The target is the ascorbate-specific PTS system EIIB component from the Terrabacteria group.

Target sequence: MKQIKPKLKVLTVCGVGMGSSLILKMTVEDALREAKIDAIVEHSDLSSVKSMSPDIIVAQSMHATEVVGYAPVVISITNFLDKEFVKQEALRLLKEQGWISD

Starting binder sequence: SSNELKKKAKKLKKLARKMQKKKPTKKDFIEFISVIIDLEEIIEENAEDFSEEEIEELMELIEEADEVLAEKFMKQHQ

Modelled complex:
């Protein structure tokens, strides 16, 4: 795998409290690290996410439709501990975006 | 609806007690987070079906559960 666009900015969006937000952030960090994707992962609330100009949004499923168009890549997640889902979706969508190549 | 909400709230209370009594497994965290998210979704999608008092009780329950989640997760990932 070769990364075309480096240092991707990733925002996680969750409407639940601080504990769930931390867990989602860590899951995404672990997934991207395992996929060898160079990225910086931060938590964002829904009202701030658009202004931060992220490359990727990973959003709790109920918020995913609200953030469509706020980043080129949006991943909707239901199980906040599903590292493999995040990894596979990131690899698929980043390849589709032309930001990684086989 | 109201019956599903009550079942989920009862399940959340049981899971919170279980999380306090023993070291949570990854499966325990997944189940706990899932129930918290489900309750939030039910409240948001059906807010008009509940009294202000019911919503306040549920929001307090969710906040307490999220605190337990944060405490247990941080302890196991230090």
């Amino acid at each position: 795998m070769k990364q075309i666009k480096p240092k991707l900015k990733v925002l996680t969006v969750c409407g639940v409290g601080m504990g769930s937000s931390l867990i989602l952030k860590m899951t995404v960090e672990d997934a991207l690290r395992e996929a060898k994707i160079d990225a910086i992962v931060e938590h964002s609330d829904l009202s701030s996410v658009k202004s931060m100009s992220p490359d990727i949004i990973v959003a709790q499923s109920m918020h995913a439709t609200e953030v469509v168009g706020y980043a080129p890549v949006v991943i909707s997640i239901t199980n906040f501990l599903d590292k493999e889902f995040v990894k596979q979706e990131a690899l698929r969508l980043l390849k589709e975006q032309g930001w990684i190549s086989d | 609806s109201s019956n599903e909400l009550k079942k989920k709230a009862k399940k959340l209370k049981k899971l919170a007690r279980k999380m306090q009594k023993k070291k949570p497994t990854k499966k325990d965290f997944i189940e706990f987070i899932s129930v918290i998210i489900d309750l939030e979704e039910i409240i948001e999608e059906n807010a008009e079906d509940f009294s202000e008092e019911e919503i306040e009780e549920l929001m307090e329950l969710i906040e307490e559960a999220d605190e337990v989640l944060a405490e247990k997760f941080m302890k196991q990932h230090q």

All structures and binding outcomes here are computed predictions, not measurements.

Would the binder mutations p.Glu41Gln + p.Glu44Gln be predicted to mature affinity?

Result: No, predicted affinity stays flat against the reference, the best design so far, which for now is the starting binder. Two charges leave helix 2, but neither design has a reliable placement on the target.

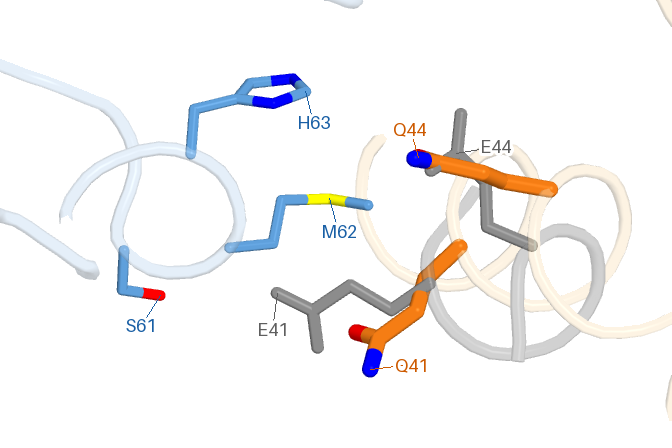
Close-up of p.Glu41Gln + p.Glu44Gln with target Ser61, Met62 and His63, showing old side chains in gray, new ones in orange and target residues in blue. Only one of the repeated predictions is pictured each time, with dashes for its possible hydrogen bonds; the description keeps to bonds found in a majority of the models.

If we introduce p.Lys26Leu, should we expect the binder to improve?

Result: No, expect no meaningful change. Replacing a positive charge with a hydrophobic side chain in helix 2 leaves the binding mode unresolved.

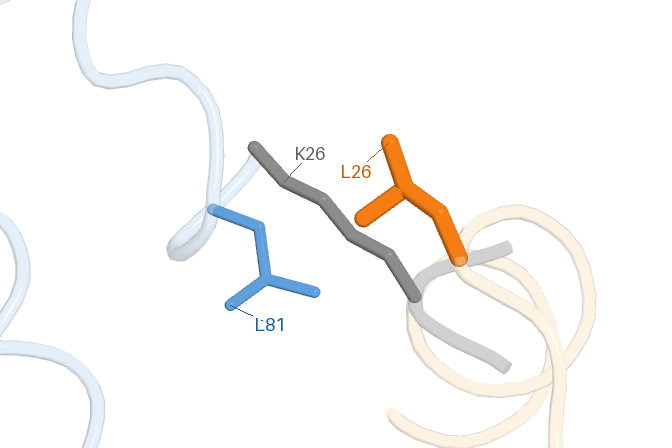
Close-up of p.Lys26Leu with target Leu81.

Is p.Ile30Phe + p.Glu41Asp + p.Glu44Asp positive, negative or null for predicted affinity?

Result: Null, most likely. Helix 2 gains an aromatic ring and has two acids shortened, yet no dependable interface emerges.

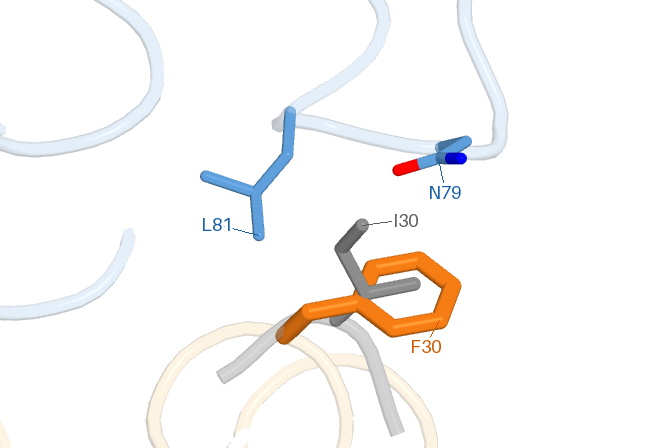
Close-up of p.Ile30Phe with target Asn79 and Leu81.

Would p.Leu69Ile count as affinity-maturing in the model?

Result: No, computed affinity holds level. This helix 3 mutation shifts a branch in the side chain while keeping its size, and the binder's placement stays uncertain.

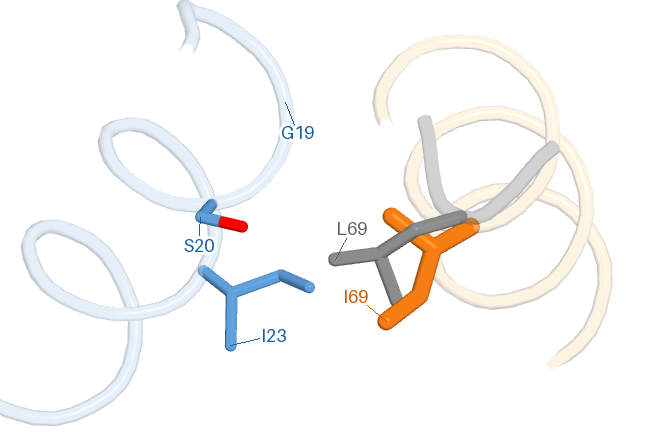
Close-up of p.Leu69Ile with target Gly19, Ser20 and Ile23.

Should we expect an improvement from p.Glu41Asp alone?

Result: No, expect much the same. The helix 2 acid keeps its charge with less reach, and the candidate still has no settled position.

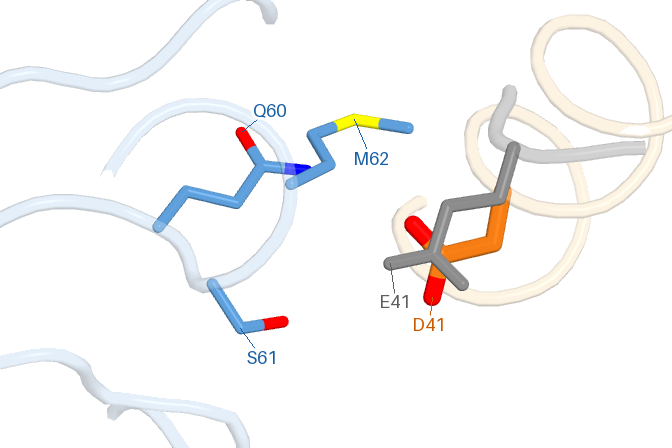
Close-up of p.Glu41Asp with target Gln60, Ser61 and Met62.

How does p.Phe73Arg rate for predicted affinity: positive, negative or null?

Result: Negative, most likely. Neither design docks convincingly, so contacts cannot explain the drop. Trading an aromatic ring for a charge may cost helix 3 useful hydrophobic surface.

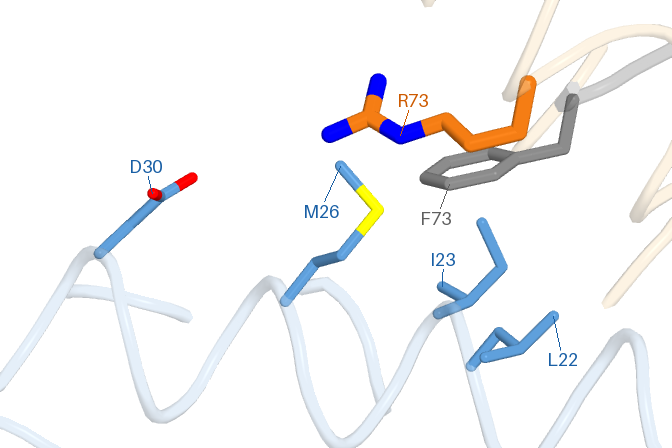
Close-up of p.Phe73Arg with target Leu22, Ile23, Met26 and Asp30.

Is p.Lys26Leu + p.Ile33Ser + p.Asp66Asn predicted to mature affinity?

Result: No, it erodes predicted affinity. There are again no trustworthy contacts to compare. Since p.Lys26Leu alone is neutral, suspicion falls on the lost hydrophobic bulk at 33 in helix 2, the lost charge at 66 in helix 3, or both.

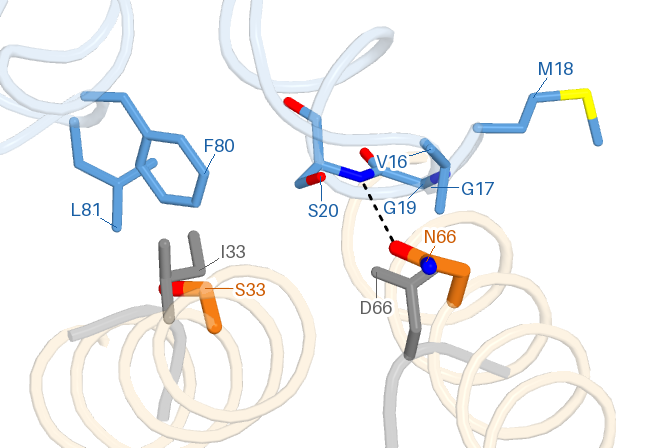
Close-up of p.Ile33Ser + p.Asp66Asn with target Val16 through Ser20, Phe80 and Leu81.

If we introduce p.Glu40His, should we expect a better binder?

Result: Yes, expect a large improvement. The binder now adopts a well-defined pose, in which His40 of helix 2 hydrogen-bonds to the backbone of target Gly15 and rests against Gly15 and Val16. A ring that offers both a hydrogen bond and a flat face plausibly suits this loop better than a carboxylate, which is costly to bury. This candidate becomes the reference.

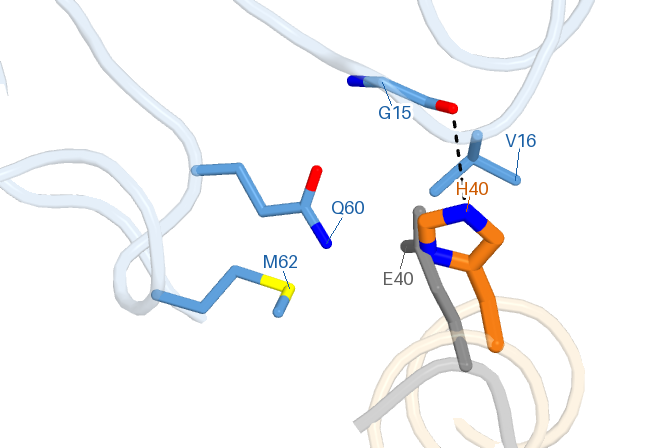
Close-up of p.Glu40His with target Gly15, Val16, Gln60 and Met62.

Is p.Ile37Leu + p.Ile62Phe + p.Phe73Asp positive, negative or null in the predictions?

Result: Strongly negative, most likely, and the defined pose is lost. In the reference, binder Ile37 lies against target Phe80, Ile62 grazes target Val16, and Phe73 covers target Ile23, Met26 and Leu81. An acid on that hydrophobic patch is a plausible culprit, though the mutations are not separated.

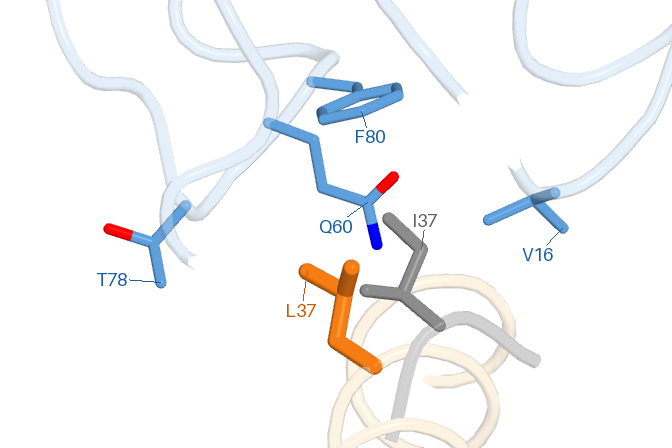
Close-up of p.Ile37Leu, laid onto the reference pose, with target Val16, Gln60, Thr78 and Phe80.

Would p.Lys26Phe + p.Phe73Tyr + p.His77Arg be predicted to mature affinity?

Result: Yes, it matures predicted affinity. Binder positions 26 and 77 previously have no lasting contact. Now Phe26 meets target Leu81, while Arg77 in helix 3 lies along target Met26 and forms a salt bridge with target Asp30. Tyr73 keeps the contacts with Ile23 and Leu81 but gives up Met26. Added hydrophobic cover and charge pairing could both help, so no single mutation earns the credit. All three enter the reference.

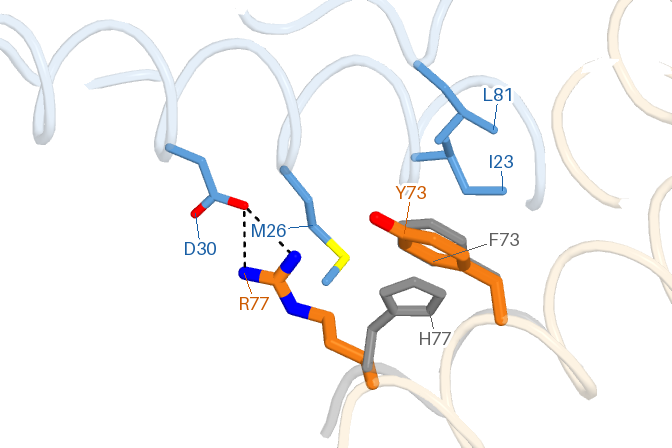
Close-up of p.Phe73Tyr + p.His77Arg with target Ile23, Met26, Asp30 and Leu81.

Should we expect p.Glu44Lys to improve the binder?

Result: No, expect a steep decline. Glu44 in helix 2 sits against target Met62, and with lysine the binder has no reliable pose. Charge reversal may be responsible, but that nonpolar contact does not show why. The earlier neutral glutamine and aspartate substitutions say little, since those designs lack a defined interface.

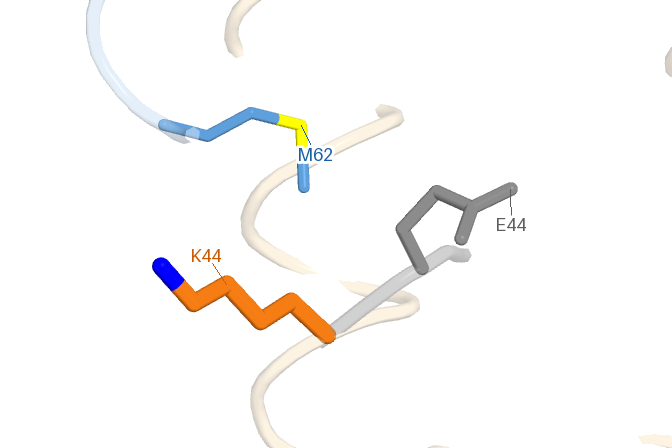
Close-up of p.Glu44Lys, laid onto the reference pose, with target Met62.

How does p.Tyr73Met rate for modelled affinity: positive, negative or null?

Result: Strongly negative, most likely. Methionine still reaches target Ile23 and Leu81, as tyrosine does, but binder Ala70 loses contact with target Gly19. Hydrophobicity alone seems insufficient: a broad, rigid ring may seat helix 3 better than a flexible chain.

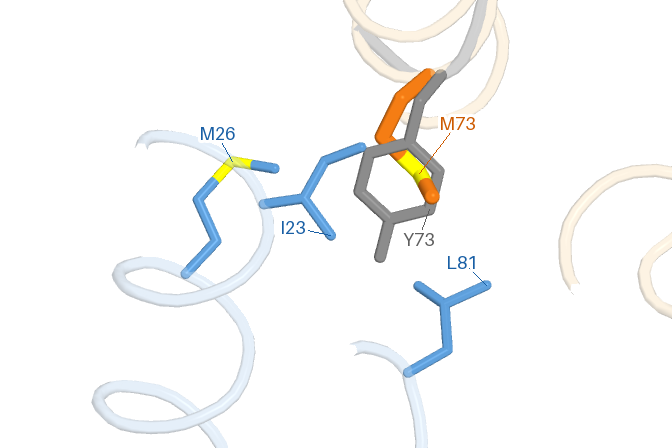
Close-up of p.Tyr73Met with target Ile23, Met26 and Leu81.

Would p.Ile30Val count as affinity-maturing in the model?

Result: Yes, computed affinity rises. Both side chains contact target Leu81 from helix 2, so the contacts do not explain the gain. Valine, one carbon smaller, may fit more comfortably there. It is carried into the reference.

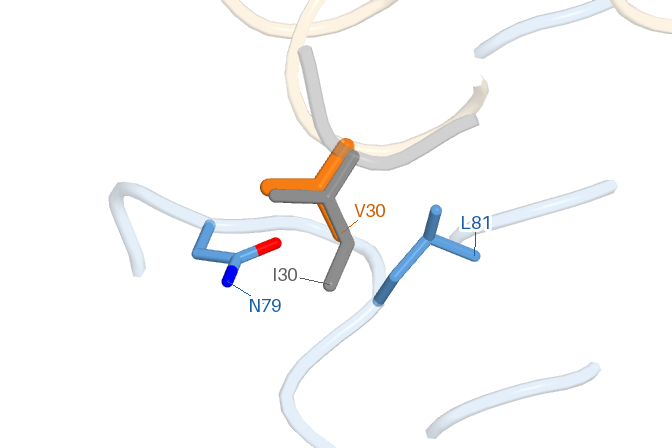
Close-up of p.Ile30Val with target Asn79 and Leu81.

If we introduce p.Phe29Leu + p.Ile36Leu + p.Leu69Phe, should we expect improvement?

Result: No, expect a decline. Binder position 29 still only brushes target Leu81. Position 36 trades glancing contacts with target Val16 and Ser20 for firmer packing on Val16, and Phe69 adds target Leu81 to its Ile23 contact. Elsewhere, binder Ile37 gains target Gln60, binder Ile33 loses Ile23, and binder Met74 shifts from target Leu22 to Ile23. The new contacts apparently fail to repay this rearrangement.

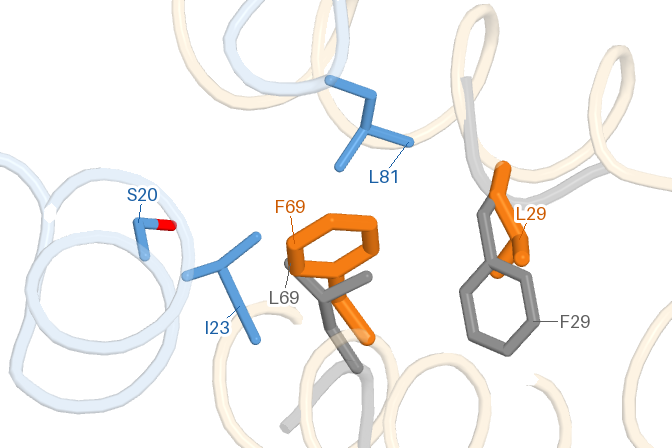
Close-up of p.Phe29Leu + p.Leu69Phe with target Ser20, Ile23 and Leu81.

Is p.Ile33Leu + p.Ile37Tyr + p.Asp66Ser positive, negative or null for predicted affinity?

Result: Strongly negative, most likely, with no dependable pose remaining. In the reference, binder Ile33 packs against target Ile23, Phe80 and Leu81, and Ile37 against Phe80. Binder Asp66 nestles against target Gly17, Gly19 and Ser20, hydrogen-bonding to the backbone of Met18, Gly19 and Ser20 and to the Ser20 side chain. A carboxylate suits the exposed amides at the start of a helix, and serine probably cannot replace it, although altered packing at 33 or 37 may also be to blame.

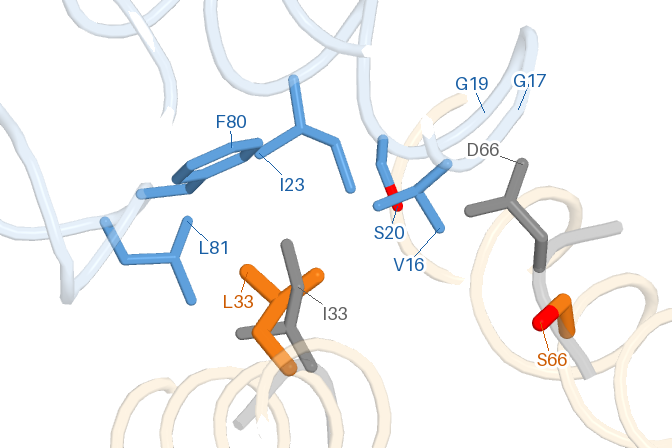
Close-up of p.Ile33Leu + p.Asp66Ser, laid onto the reference pose, with target Val16, Gly17, Gly19, Ser20, Ile23, Phe80 and Leu81.

Is p.Lys10Arg predicted to mature affinity?

Result: No, predicted affinity stays flat. This helix 1 mutation preserves the charge, and neither side chain keeps contact with the target.

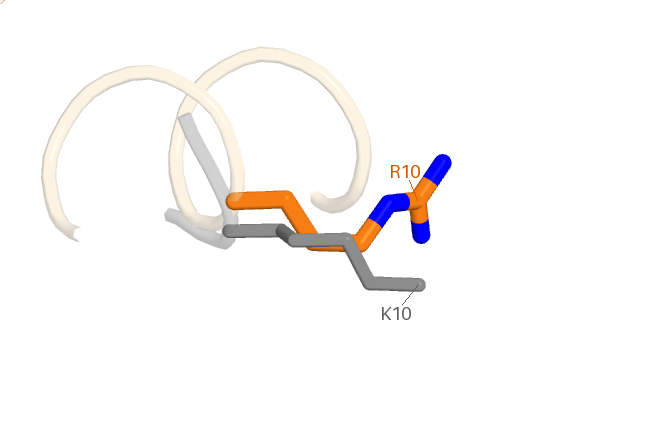
Close-up of p.Lys10Arg, with no target residue near enough to be drawn.

Should we expect a better binder from p.Ile33Asn?

Result: No, expect a decline. Asparagine hydrogen-bonds to the backbone of target Phe80 but gives up isoleucine's packing against Ile23, Phe80 and Leu81. Binder Asp66 also loses its bond to the target Met18 backbone. The new polar contact seems poor compensation for uncovering a hydrophobic patch.

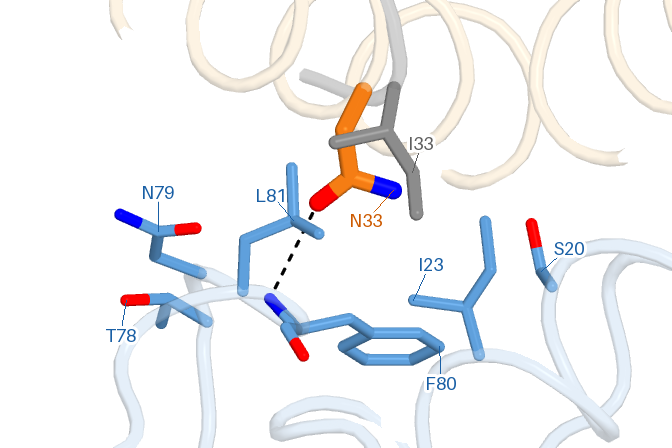
Close-up of p.Ile33Asn with target Ser20, Ile23 and Thr78 through Leu81.

How does p.Glu41Tyr + p.Asp66Gln + p.Leu69Trp rate for predicted affinity: positive, negative or null?

Result: Strongly negative, most likely, and the binder's placement becomes uncertain. In the reference, Glu41 hydrogen-bonds to target Gln60 and touches Met62, Asp66 holds the target's Met18 to Ser20 backbone, and Leu69 rests on target Ile23. Every replacement is larger and two remove a charge, so crowding or lost hydrogen bonds could be responsible.

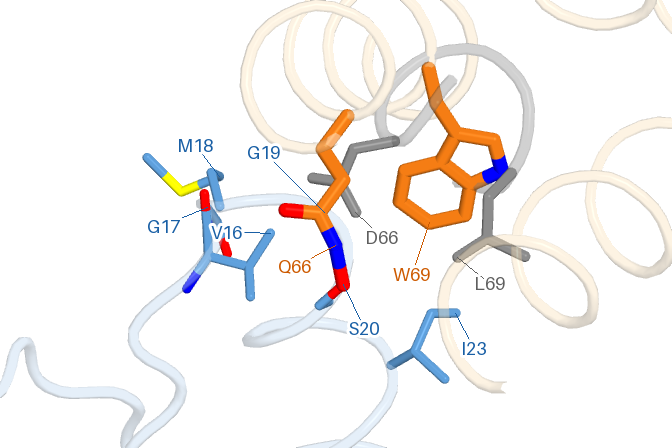
Close-up of p.Asp66Gln + p.Leu69Trp with target Val16 through Ser20 and Ile23.

The best design overall carries p.Lys26Phe + p.Ile30Val + p.Glu40His + p.Phe73Tyr + p.His77Arg. It has a confidently modelled interface and is predicted to bind far better than the starting binder.

Final binder sequence: SSNELKKKAKKLKKLARKMQKKKPTFKDFVEFISVIIDLHEIIEENAEDFSEEEIEELMELIEEADEVLAEKYMKQRQ

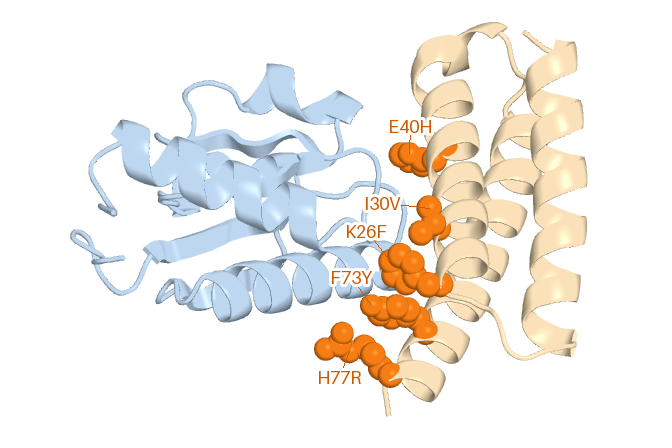
The whole final complex, with the target in pale blue, the binder in pale orange and side chains that differ from the start as orange spheres.

The predictions favor a binder that engages the target's Gly15 to Ser20 stretch with histidine at 40 and aspartate at 66. His40 brings the largest gain. Every candidate replacing Asp66 fares worse, though each also carries other mutations.

Over target Ile23, Phe80 and Leu81, they favor well-fitted hydrophobic side chains: isoleucine at 33, an aromatic ring at 73 and compact valine at 30, supported by Phe26, Ile37 and Leu69. Along helix 3, binder Ala70 meets target Gly19, Met74 covers target Leu22 and Met26, and Arg77 pairs with target Asp30. On helix 2, Glu41 bonds to target Gln60 and joins Glu44 against target Met62.

The predictions argue against a small polar residue at 33, a charged or flexible replacement for the ring at 73, and lysine at 44. Extra bulk at 37 or 69 also warrants caution, though that evidence comes only from combined mutations.